The target was a PfkB family carbohydrate kinase from Legionella.

Target sequence: MTKIICLGGITVDRKLTPTHQLQLGTSNPVAALSTFGGVAHNVAKNLALLTNNIQLCSVVGDDPEGIDIQKHLKSLGIAIKNILTIPQQKTAHYDVLLDHEGELYIALADMEILSIYLFRNLLNPGKNGLMGILYFWIPIYQSLLLSMP

Starting antibody Fv, with heavy (HC) and light (LC) chains each numbered sequentially: VH: EVQLQESGPSLVKPSQTLSLTCSVTGDSVTNGEWSWIRKFPGNKLEYMGYIDQDGDTYYHPSLKSRISITRDTSKNQHYLQLSSVTTEDTATYYCANLHKGYWGEGTLVTVSA VL: DIVLTQSPATLSVTPGDSVSLSCRASQSVSESLHWYQQKSHESPRLLIKYANVLASGIPSRFSGSGSGTDFTLSINSVETEDFGMYFCQQLYSDARTFGGGTKLEIK

All structures and changes in binding described here were computed, not measured.

## Mutant 1: HC Y50E

HC Y50, in CDR-H2, hydrogen-bonded to target K74. With Y50E, the predicted affinity fell, and the starting design remained the parent. The glutamate could not be placed reliably. An acid might seem a natural partner for lysine, but perhaps it lacked the tyrosine's reach.

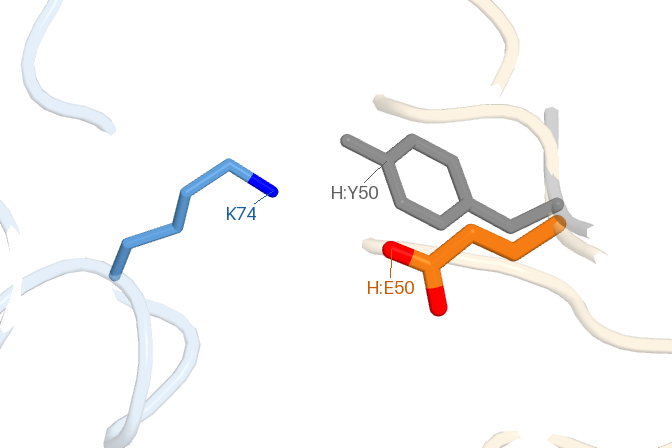
HC Y50E beside target K74, with the old side chain gray, the new one orange and the target blue. The close-ups each come from a single predicted structure, whose polar contacts are dashed; the description keeps to bonds found in a majority of the models.

## Mutant 2: HC D27N and D54I

HC D27 in CDR-H1 hydrogen-bonded to target N52, while HC D54 in CDR-H2 made a salt bridge with target K81. After D27N and D54I, modelled binding deteriorated sharply, and both were dropped. Neither new side chain had a dependable position. Losing the salt bridge was a plausible cause, but the two mutations were never separated.

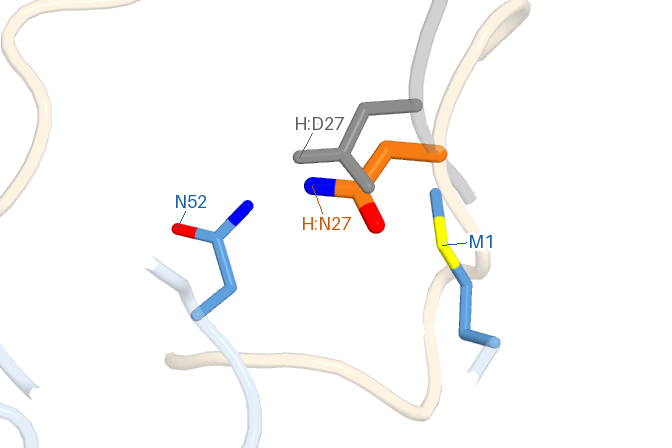
HC D27N with target M1 and N52.

## Mutant 3: HC K100Q

HC K100, in CDR-H3, hydrogen-bonded to the backbone of target A48 and T51 and leaned against target N52. K100Q left the Fv a stronger predicted binder and became the parent. Glutamine kept both backbone bonds and rested against target T51, while HC N97 gained a hydrogen bond to target N52. A neutral donor probably satisfied this helix end without the cost of partly burying a charge.

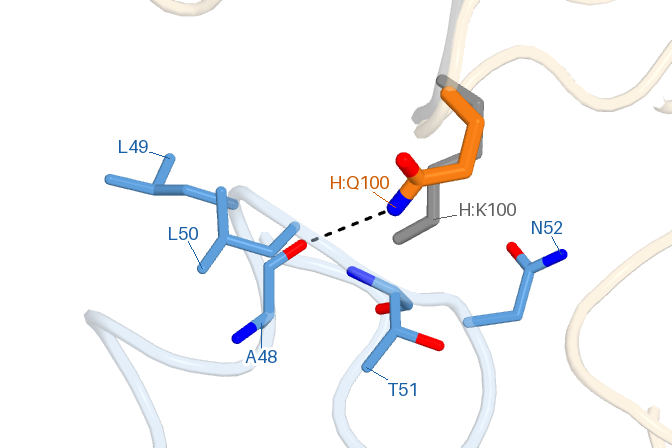
HC K100Q with target A48 through N52.

## Mutant 4: HC E33Y and LC L91Y

HC E33 in CDR-H1 formed a salt bridge with target K74, and LC L91 in CDR-L3 only grazed target S75. With both changed to tyrosine, the computed affinity fell, so the parent stood. HC Y33 lay against target G77 and LC Y91 against target S75. Hydrogen bonds from HC H99 and LC Y50 to the backbone of target G77 and S75, respectively, disappeared, suggesting that added bulk had disturbed the fit.

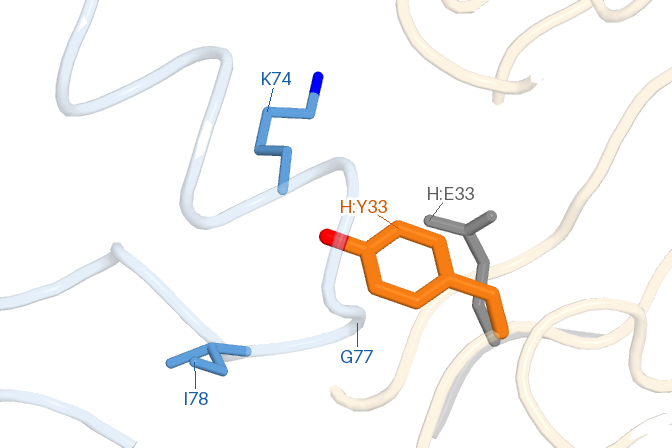
HC E33Y with target K74, G77 and I78.

## Mutant 5: HC E33Y

Here HC E33Y came alone, again removing the salt bridge to target K74. Predicted binding improved, and this mutant became the parent. The ring covered target K74 and G77, while HC N31 traded a hydrogen bond to target N53 for contact with target N52. A lysine's aliphatic stem and a glycine probably made a good seat for an aromatic ring. The comparison also implicated LC L91Y in the previous loss.

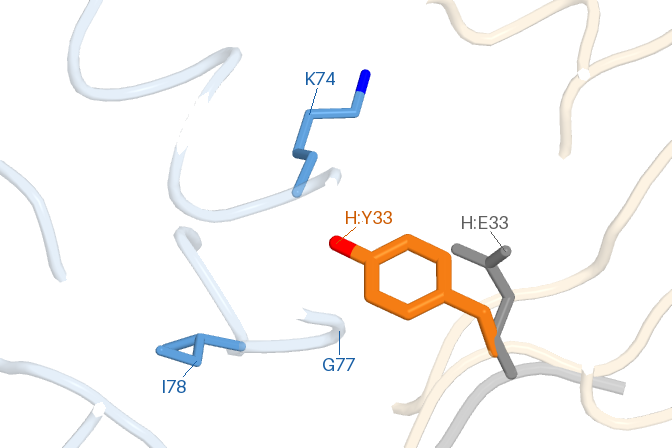
HC E33Y beside target K74, G77 and I78.

## Mutant 6: LC Y50F and Y92Q

LC Y50 in CDR-L2 touched target L49 and L76 and hydrogen-bonded to the backbone of target S75. LC Y92 in CDR-L3 lay against target K71. Together, Y50F and Y92Q left a weaker binder in the model and were discarded. Phenylalanine kept the leucine contacts without the hydrogen bond, and glutamine only brushed target K71 and S75. Either loss could have outweighed a new bond from LC R96 to the backbone of target K74.

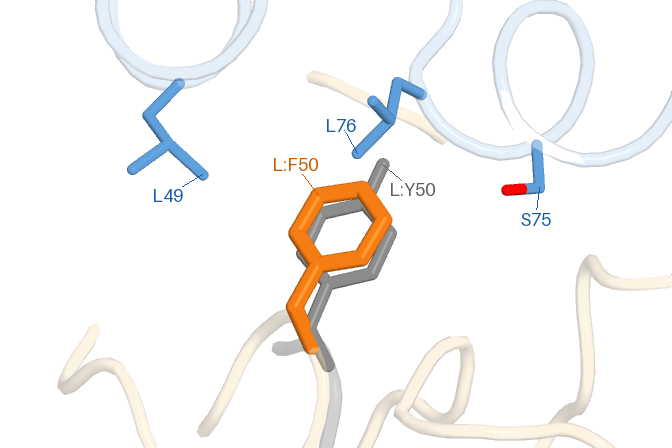
LC Y50F with target L49, S75 and L76.

## Mutant 7: LC D94Q

LC D94, in CDR-L3, formed a salt bridge with target K74. With D94Q, the expected affinity dropped, and the aspartate stayed. Glutamine made only glancing contact with the lysine, so the negative charge probably mattered.

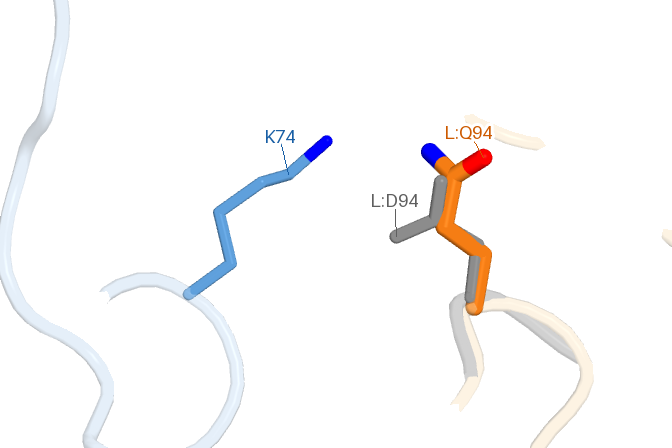
LC D94Q with target K74.

## Mutant 8: HC G26S

HC G26, in CDR-H1, just reached target M1. After G26S, predicted binding remained comparable, and the parent was kept. Serine found no lasting partner on the target, consistent with a peripheral position.

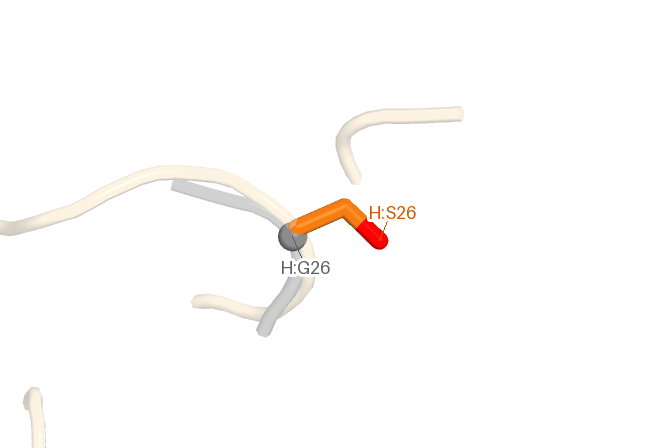
HC G26S, with no target residue near enough to draw.

## Mutant 9: LC Y92K

LC Y92K removed the ring that rested on target K71. It left a roughly equal binder in the model and was not adopted. The lysine merely skimmed target S75, suggesting that the tyrosine's contact had been worth little.

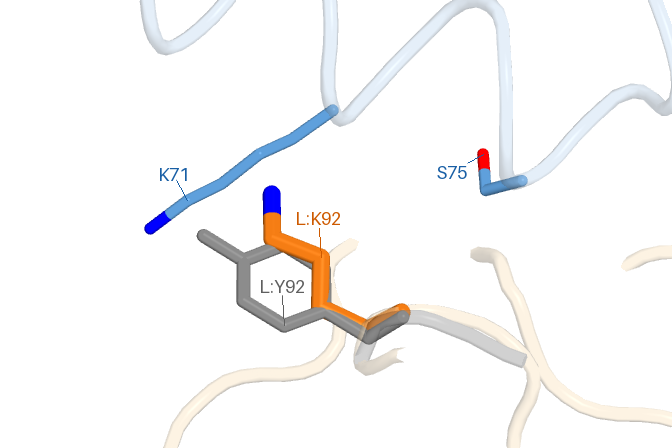
LC Y92K with target K71 and S75.

## Mutant 10: HC Q100I

HC Q100 hydrogen-bonded to the backbone of target A48 and T51. With Q100I, the predicted affinity fell, and glutamine was retained. Isoleucine touched target N52 but could make neither bond, and HC H99 lost its bond to the backbone of target K74. Although HC N31 gained one to target N52, the site apparently needed a side-chain donor, which lysine and glutamine had both supplied.

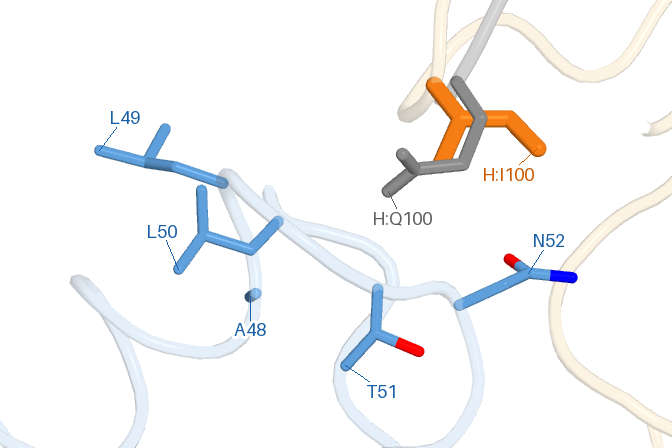
HC Q100I with target A48 through N52.

## Mutant 11: LC Y92D

LC Y92D put an acid in place of the ring contacting target K71. Computed binding remained comparable, and the parent was unchanged. Aspartate did form a salt bridge with that lysine, but the cost of shedding water may have cancelled the benefit.

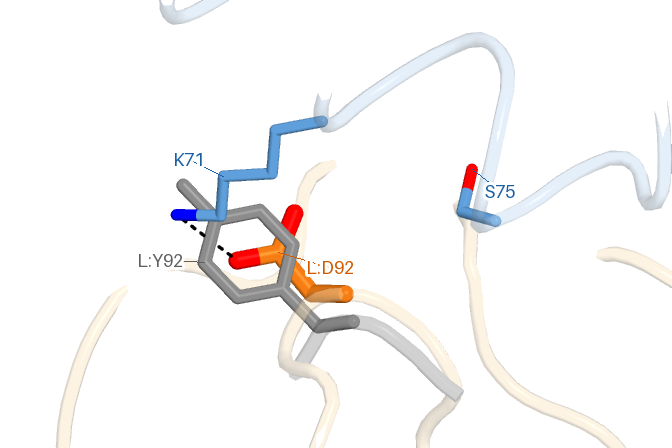
LC Y92D with target K71 and S75.

## Mutant 12: HC H99P and LC Y92W

HC H99, in CDR-H3, hydrogen-bonded to the backbone of target K74, S75 and G77 and touched target L76 and G77. LC Y92 still lay against target K71. HC H99P with LC Y92W made the Fv a stronger predicted binder, and both entered the parent.

Proline gave up the hydrogen bonds but stayed against target L76 and G77, while tryptophan spread across target F36, D68, K71 and H72. HC N31 and Q100 also gained contacts with target N52, and LC Y50 with target S75. The broader ring, a stiffer CDR-H3 or both could have been responsible, since neither mutation was tested alone.

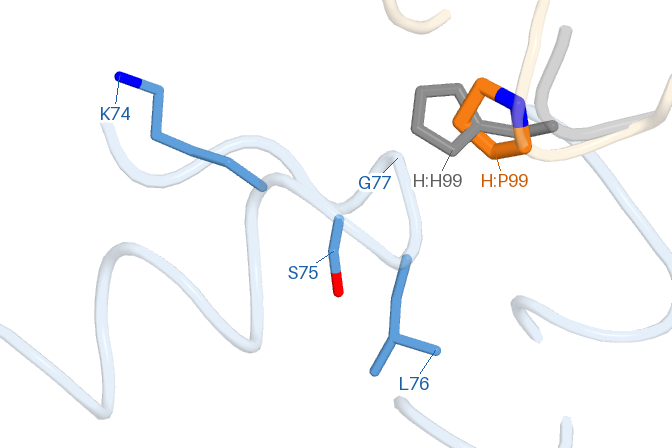
HC H99P with target K74 through G77.

## Mutant 13: LC K49L

The framework residue LC K49 hydrogen-bonded to the backbone of target L49. With K49L, the modelled affinity fell steeply, and the mutation was rejected. The new side chain touched the same residue but could not donate a bond. HC N31 also lost its hold on target N52, and HC Q100 its bond to target T51, so the lysine may have helped seat both chains.

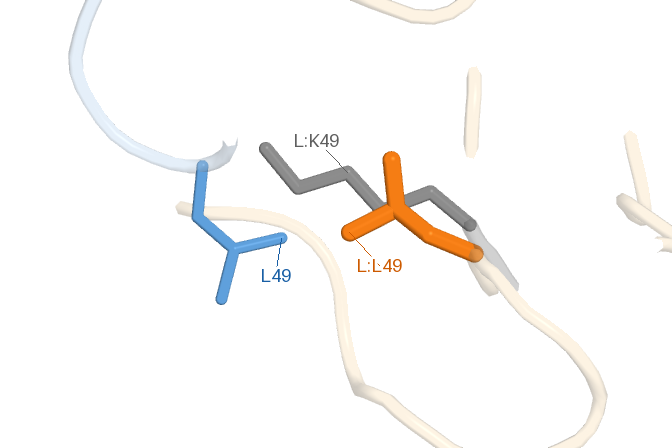
LC K49L with target L49.

## Mutant 14: LC S32L

LC S32, in CDR-L1, hydrogen-bonded to target S75. After S32L, predicted binding deteriorated greatly, and serine stayed. Leucine met target S75 without the bond, and LC W92 lost contact with target F36 and H72. The larger side chain probably crowded the tryptophan out of position.

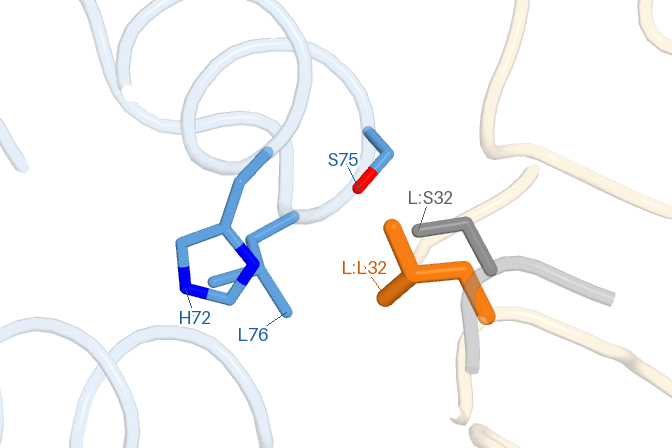
LC S32L with target H72, S75 and L76.

## Mutant 15: LC D94I

LC D94I replaced the acid paired with target K74 by a branched hydrophobic residue. It left a much weaker predicted binder and was not kept. Isoleucine scarcely reached the lysine, which also lost its hydrogen bonds with HC Y50 and LC R96. Taken with D94Q, this suggested that the aspartate anchored the polar network around target K74.

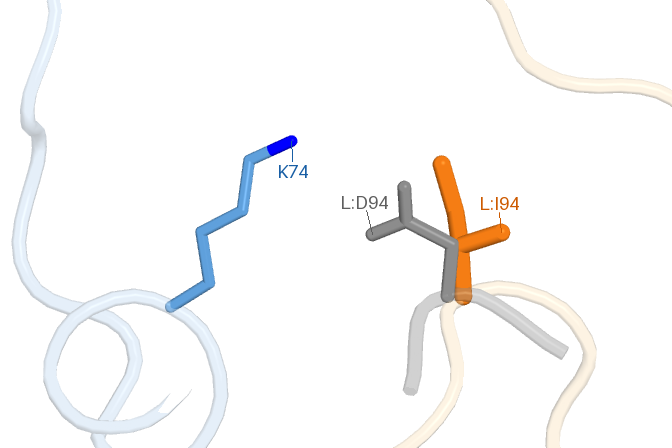
LC D94I with target K74.

## The final design

The best design was mutant 12, carrying HC E33Y, H99P and K100Q with LC Y92W. It was predicted to bind far better than the starting Fv, and its interface was modelled with confidence.

Final sequence: VH: EVQLQESGPSLVKPSQTLSLTCSVTGDSVTNGYWSWIRKFPGNKLEYMGYIDQDGDTYYHPSLKSRISITRDTSKNQHYLQLSSVTTEDTATYYCANLPQGYWGEGTLVTVSA VL: DIVLTQSPATLSVTPGDSVSLSCRASQSVSESLHWYQQKSHESPRLLIKYANVLASGIPSRFSGSGSGTDFTLSINSVETEDFGMYFCQQLWSDARTFGGGTKLEIK

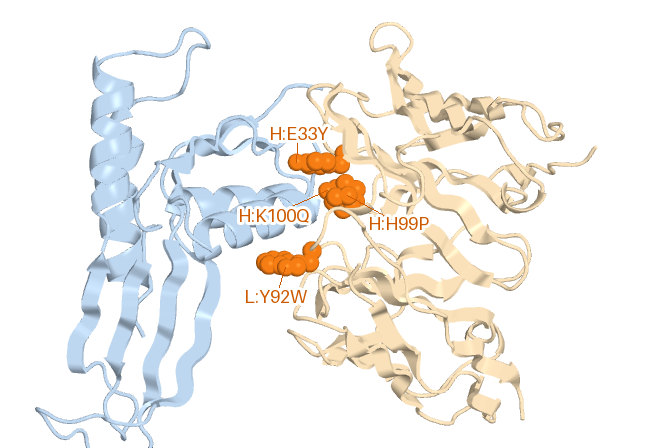
The final complex, with the target pale blue, the binder pale orange and side chains that differ from the start as orange spheres.

## What the predictions favored

The interface centered on target K71 to G77 and A48 to N52, and the predictions favored hydrogen-bond donors facing the exposed backbone there. These were glutamine at HC 100, lysine at LC 49 and, less certainly, tyrosine at LC 50. Target K74 was best served by aspartate at LC 94 and tyrosines at HC 33 and 50, which together offered charge, packing and a hydrogen bond. Target S75 suited a small polar partner, serine, at LC 32.

Proline at HC 99 and tryptophan at LC 92 were favored as a pair, as was keeping the aspartates at HC 27 and 54. Adding either charge at LC 92 brought no clear gain. The predictions argued against aliphatic replacements at HC 100 or LC 32, 49 and 94, against glutamate at HC 50, and against tyrosine at LC 91 alongside HC Y33.